# Nanobody swaps against an Actinomycetes ester cyclase

The nanobody covered a largely β-sheet surface of an Actinomycetes ester cyclase, where aliphatic and aromatic side chains lay beside threonines and an aspartate from a helix. All structures and binding outcomes here were predicted by computer, not measured.

Target sequence: MTTTEQNLRTARAWLLDAFNNHRVEAVPDYISEHYINVGTTALTGHEAGRAVIAQADMWAPDRHIDIRYLTATDDVVMVLFTLSGTHSGTFQDIPATGRRFSVWMSDVFRFDDAGKMIEGWVIGKGDLRAALADQSH

Starting nanobody: QVQLQESGGGLVQPGGSLRLSCAASGSISSIYFVGWYRQAPGKQREPVAISLSPSNTHYAEPVKGRFTISRDNAQNKVYLQMNSLKPEDTAVYYCWLLLKGGIGVSWGQGTQVTVSS

Predicted starting complex, target first:
């Protein structure tokens, strides 16, 4: 199995096995202790990974990820997916609405030589916020 | 602070073409990710085309074969070439760039594309 194939497998398992299945204990299997989630929090390393699962457990414990596209170039993986669930707790400053949501999200991960995610970027948090705050026109 | 500007939209007849531009202030010589998204009135923003490189690009099914992402590092721009436009392509188009150094440059005000006969 090539390094690129390993990185694809790791990114998939992070989303489907760890994040979606509430497996905070699995974070070190996927995420470097030096991990940075660029532009989102001050938390780094395994704490950042544990926090994203814990927060999602609060506002969307029934969450489901449907991966639509997964590819890699060099040490970077891109994942396009939908995130769905019930808005059951506070997300940022938006109190629970009880409504179903489904939004497009993209994650981009860079991997280190040990096959762990070391940098991550999340695209679509604003769209998630908008979907939870406003029902449209 | 890095700013992002979409441009190149307009009114066009079905079958026509437009080229959208996405420019970020500063250097974009090392773009990790380009995403073009669109939002039609009353709908959620949806991906149209996303790319890590020219060879690793995903196009939404309705636009495959008609839309193409390209880059011009000398001008710090990325483009979306839209051919064979249809009324259902009417939307505000947005881009997102992820630059080397971990700077994500998200949505500007967008550029309106209107396809009508």
């Amino acid at each position: 199995m090539t390094t690129t194939e390993q990185n694809l497998r790791t990114a998939r398992a992070w989303l489907l096995d760890a994040f979606n299945n509430h497996r905070v204990e699995a974070v070190p299997d996927y995420i470097s202790e030096h991990y940075i989630n660029v532009g989102t929090t001050a938390l780094t390393g395994h704490e950042a990974g544990r926090a994203v699962i814990a927060q999602a457990d609060m506002w969307a414990p029934d969450r489901h990820i449907d991966i639509r596209y997964l590819t890699a170039t060099d040490d970077v993986v891109m994942v396009l997916f939908t995130l769905s669930g019930t808005h059951s707790g506070t997300f940022q400053d938006i109190p629970a609405t009880g409504r179903r949501f489904s939004v497009w999200m993209s994650d981009v991960f860079r991997f280190d030589d040990a096959g762990k995610m070391i940098e991550g970027w999340v695209i679509g948090k604003g769209d998630l916020r908008a979907a939870l705050a406003d029902q449209s026109h | 602070q890095v700013q992002l500007q979409e441009s190149g939209g307009g009114l066009v007849q079905p079958g026509g073409s437009l080229r959208l531009s996405c420019a970020a202030s500063g250097s974009i010589s090392s773009i990790y990710f380009v995403g073009w998204y669109r939002q039609a009135p009353g709908k959620q923003r949806e991906p149209v085309a996303i790319s890590l490189s020219p060879s690793n690009t995903h196009y939404a099914e309705p636009v495959k074969g008609r839309f193409t992402i390209s880059r011009d590092n000398a001008q710090n721009k990325v483009y979306l070439q839209m051919n064979s436009l249809k009324p259902e392509d009417t939307a505000v188009y947005y881009c997102w760039l992820l630059l080397k150094g971990g700077i994500g440059v998200s949505w500007g005000q967008g550029t309106q594309v209107t396809v009508s006969s």

Numbering runs sequentially along each chain, without an antibody scheme, and residues belong to the binder unless marked as the target's. The starting nanobody served as the first lead.

1. Consider F33H and I50L. F33 in CDR1 had rested on target M78 and I123, and I50 in CDR2 on target M78 and L80. Predicted affinity fell sharply. No reliable pose emerged, but histidine may have been too polar for this greasy patch.

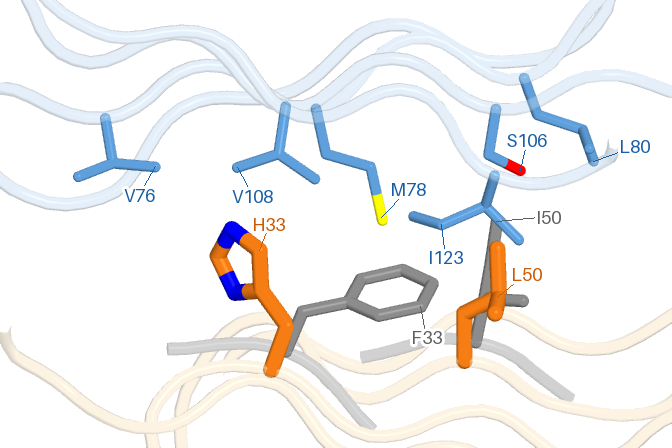
I50L and F33H overlaid on the earlier pose near target M78, L80 and I123, with old side chains gray, new ones orange and target residues blue. The close-ups each come from a single predicted structure, whose polar contacts are dashed; a bond that most other predictions lack is treated as absent in the text.

2. The next design combined Y32W, F33D, S53T and N56H. Y32 had grazed target R110 and S53 target T73, F33 had covered its hydrophobic patch, and N56 had hydrogen-bonded to target T71, T73 and the A72 backbone. The predicted effect on binding was strongly negative. Placement was uncertain, though burying an aspartate at 33 would probably be costly.

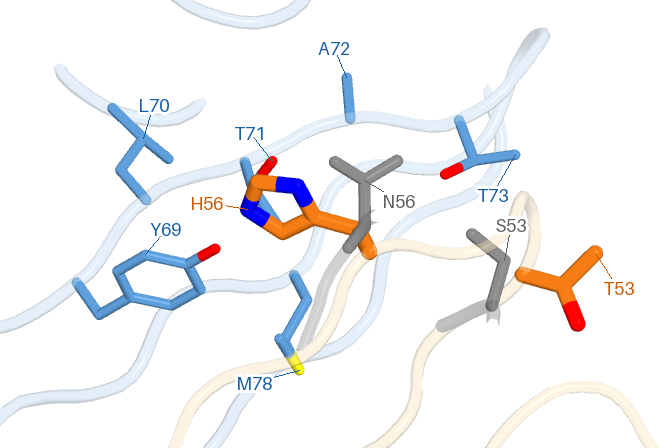
N56H and S53T overlaid on the earlier pose near target T71, A72 and T73.

3. Y32K, I50V, S53G and H58Y changed the light contacts at 32 and 53, the isoleucine on target M78 and L80, and a CDR2 histidine against target Y69. The complex was predicted to hold far more tightly, and this became the current lead. Y58 spanned target Y69 and L80, V50 kept only target M78, K32 brushed target V76, and G53 made no lasting contact. The larger ring plausibly took over covering target L80, although no swap was isolated.

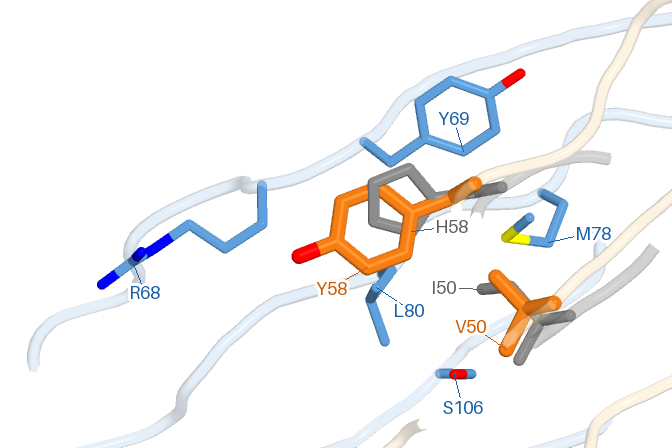
I50V and H58Y with target Y69, M78 and L80.

4. Take L98I and G102V in CDR3, where L98 had lain against target V108 and W121, and the G102 backbone had hydrogen-bonded to that tryptophan. Computed affinity dropped far below the current lead's. With no dependable pose, one can only suspect that β-branched side chains distorted the loop.

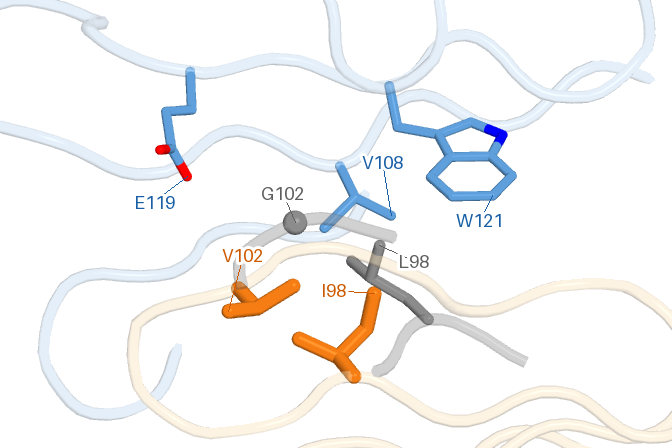
L98I and G102V with target V108 and W121.

5. V50G and I103L removed a side chain touching target M78 and altered one with no steady partner. The modelled effect was strongly unfavorable. The binder could not be placed reliably; glycine may have loosened the strand leading into CDR2.

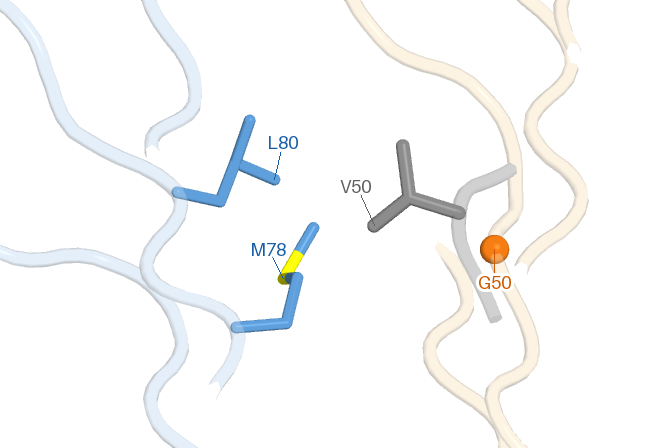
V50G with target M78 and L80.

6. K32Y and Y58E replaced the lysine brushing target V76 and the ring spanning target Y69 and L80. This complex was predicted to bind less tightly than the current lead. Y32 sat more fully on target V76, but E58 reached only target Y69, suggesting that lost hydrophobic cover outweighed the gain.

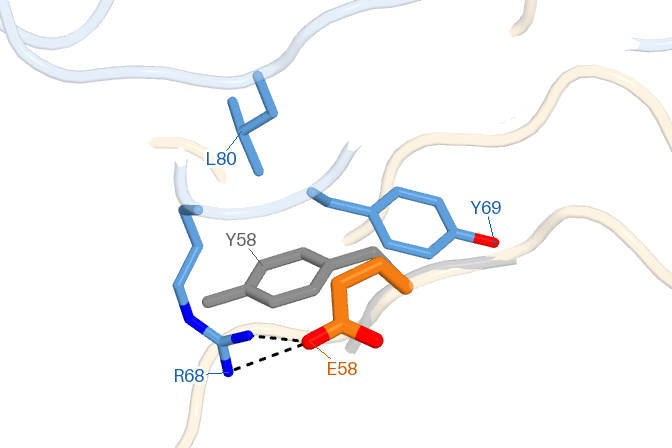
Y58E with target R68, Y69 and L80.

7. Consider S51R, T57L, Y58N and G102R. S51 had skimmed target M78, Y58 had bridged target Y69 and L80, and the backbones of T57 and G102 had hydrogen-bonded to target Y69 and W121, respectively. Expected affinity was much lower. No trustworthy pose resulted, leaving the missing ring and two bulky arginines as possible causes.

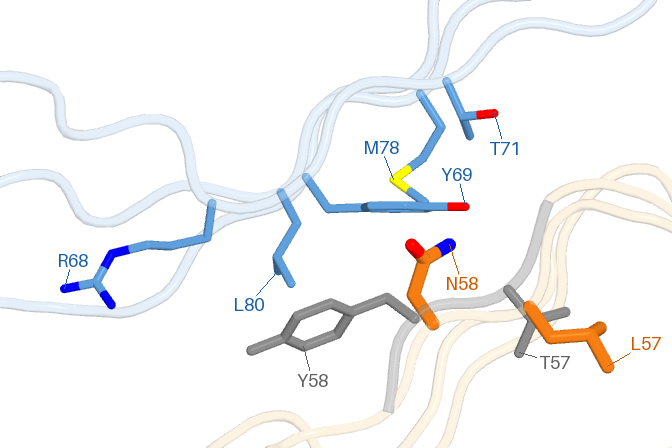
Y58N and T57L overlaid on the earlier pose near target Y69 and L80.

8. F33N, T57Q, Y58G and G102T changed three of those positions again, along with the phenylalanine that now lay on target M78, V108 and I123. The computed effect was heavily negative. The geometry was unresolved, but removing two aromatic rings probably stripped away much of the packing.

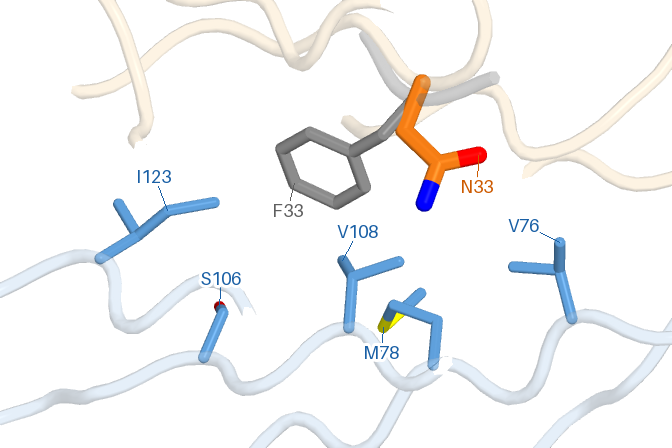
F33N overlaid on the earlier pose near target M78, V108 and I123.

9. K32S, V50W, L52Y and L98Y came together. L52 had nestled among target T71, A72, T73, V76 and M78, while K32 had grazed target V76, V50 had met target M78, and L98 target V108 and W121. The modelled complex was far weaker. The binder shifted: W50 reached target M78 and L80 and Y98 kept the leucine's partners, but Y52 retained only target T73, S32 had no steady contact, and N56 stopped leaning on target T71. The added bulk probably displaced CDR2.

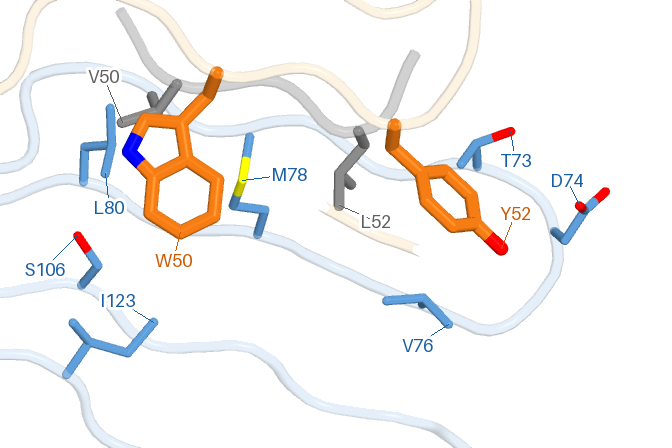
L52Y and V50W with target T73, M78 and L80.

10. Take F33Y, S55G, N56R and Y58N, which altered both interface rings, a serine skimming target Y69, and the asparagine bonded to target T71 and A72. Predicted affinity fell steeply. No credible pose showed why, though the extra hydroxyl at 33 or the long arginine may have lacked room.

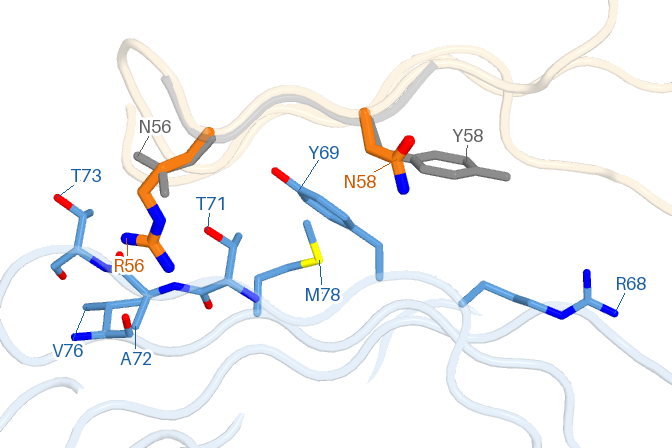
Y58N and N56R overlaid on the earlier pose near target Y69, T71 and A72.

11. K32G, F33E, L52I and Y58W replaced the light contact with target V76, both rings again, and the leucine between target T71 and M78. The predicted effect was severely negative. The binder's position was uncertain; a carboxylate facing hydrophobic residues seemed the likeliest liability.

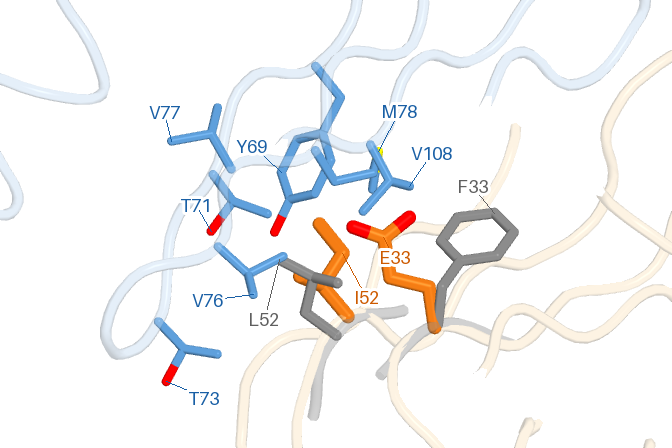
L52I and F33E overlaid on the earlier pose near target T71, M78 and V108.

12. N56S and W96M shortened the asparagine bonded to target T71 and A72 and replaced a CDR3 tryptophan resting on target I123. The complex was predicted to bind far more tightly and became the current lead. S56 kept the hydrogen bond to target T71, and M96 still touched target I123. Although V50 left target M78, L98 gained target I123, and target W121 acquired packing from I31 and a backbone hydrogen bond from L99. The slimmer, flexible methionine may have let the loops settle closer, but the swaps were not tested separately.

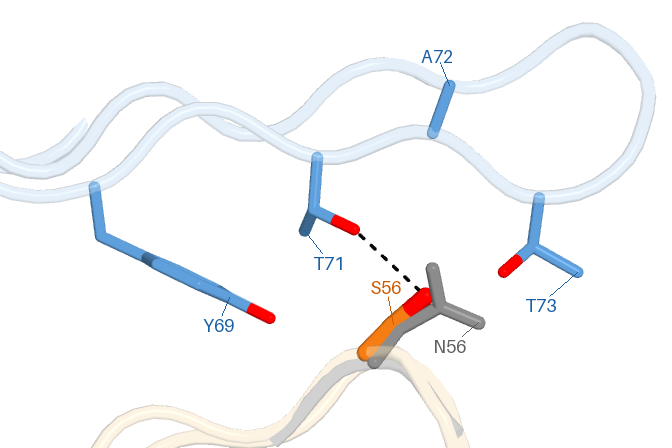
N56S with target T71, A72 and T73.

13. Consider L52G and S55L, where L52 had contacted target T71, A72 and M78, and S55 had just reached target Y69. Computed affinity was greatly reduced. In a shifted pose, the G52 backbone bonded to target T73, L55 found no steady partner, and K32 formed a salt bridge with target D74. Meanwhile I31, F33 and S56 lost their packing against target W121, V108 and T71, respectively. The leucine had probably helped hold the binder in register.

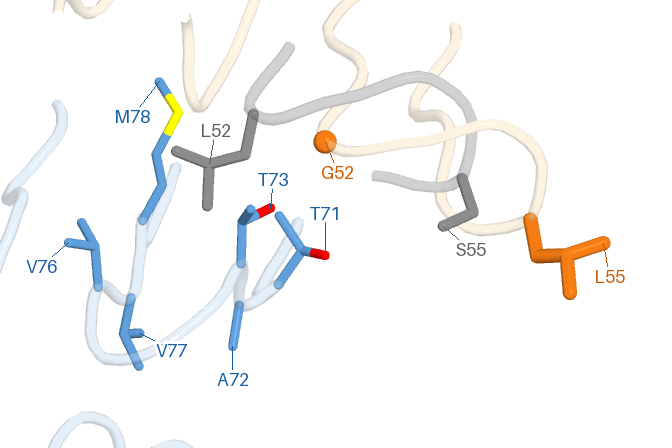
L52G and S55L with target T71, T73 and M78.

14. Y58R and L99D put charges in place of the ring on target Y69 and L80 and the leucine whose backbone bonded to target W121. The expected effect was strongly negative. No firm pose was available, but either charge could have been costly to desolvate.

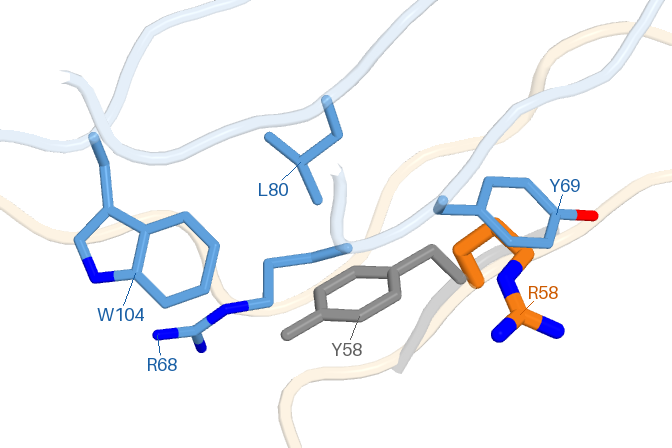
Y58R overlaid on the earlier pose near target R68, Y69 and L80.

15. S56N and I103L changed the serine bonded to target T71 and an isoleucine grazing target G39. The complex was predicted to bind about as tightly as the current lead, which was retained. N56 regained its bond to the target A72 backbone, L52 lost contact with that alanine, and L103 brushed target V38 and G39. This hinted that W96M had mattered more in design 12, although I103L clouded the comparison.

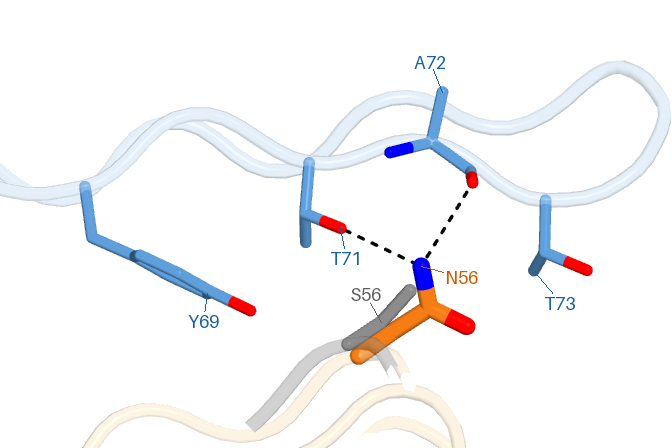
S56N with target T71 and A72.

16. Take S56T and Y58V, at the serine on target T71 and the tyrosine across target Y69 and L80. Modelled affinity was much lower. There was no reliable pose to inspect, but valine was probably too short to span both partners.

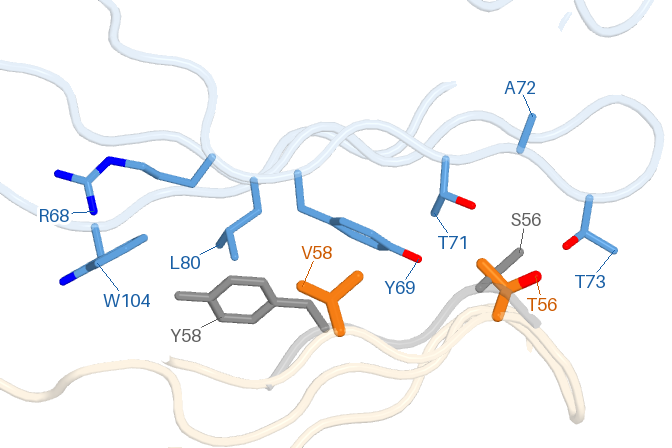
S56T and Y58V overlaid on the earlier pose near target Y69, T71 and L80.

Design 12 was the best overall, carrying Y32K, I50V, S53G, N56S, H58Y and W96M. Its interface was modelled with confidence, and its predicted binding was far better than the starting nanobody's.

Final nanobody: QVQLQESGGGLVQPGGSLRLSCAASGSISSIKFVGWYRQAPGKQREPVAVSLGPSSTYYAEPVKGRFTISRDNAQNKVYLQMNSLKPEDTAVYYCMLLLKGGIGVSWGQGTQVTVSS

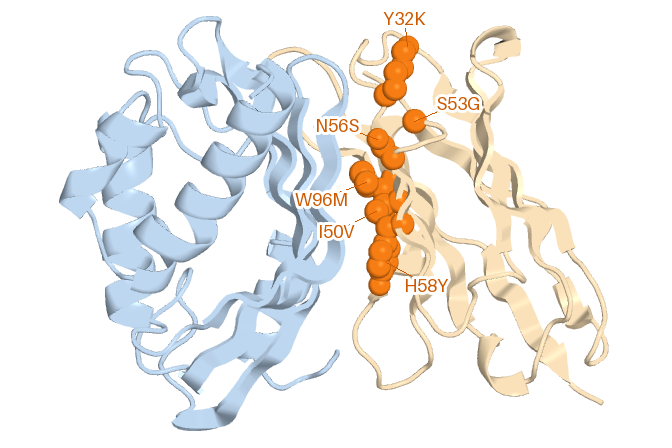
The whole final complex, with the target pale blue, the binder pale orange and side chains that differ from the start as orange spheres.

The predictions favored closely fitted hydrophobic cover of the sheet: phenylalanine at 33 over target M78, V108 and I123, leucine at 52 beside target T71 and M78, and tyrosine at 58 across target Y69 and L80. In CDR3 they favored M96 and L98 around target V108, W121 and I123, supported by nearby I31, V105 and W107. Position 56 suited serine or asparagine bonding to target T71, while the backbones of T57 and L99 bonded to target Y69 and W121. Two further framework contacts persisted but were never varied: the R45 salt bridge to target D127, and P47 against target L80 and W104.

The predictions disfavored designs that replaced F33 or Y58, put glycine or a large aromatic at 50 or 52, or added a side chain at G102. Because those swaps always came with others, each warning remained an inference.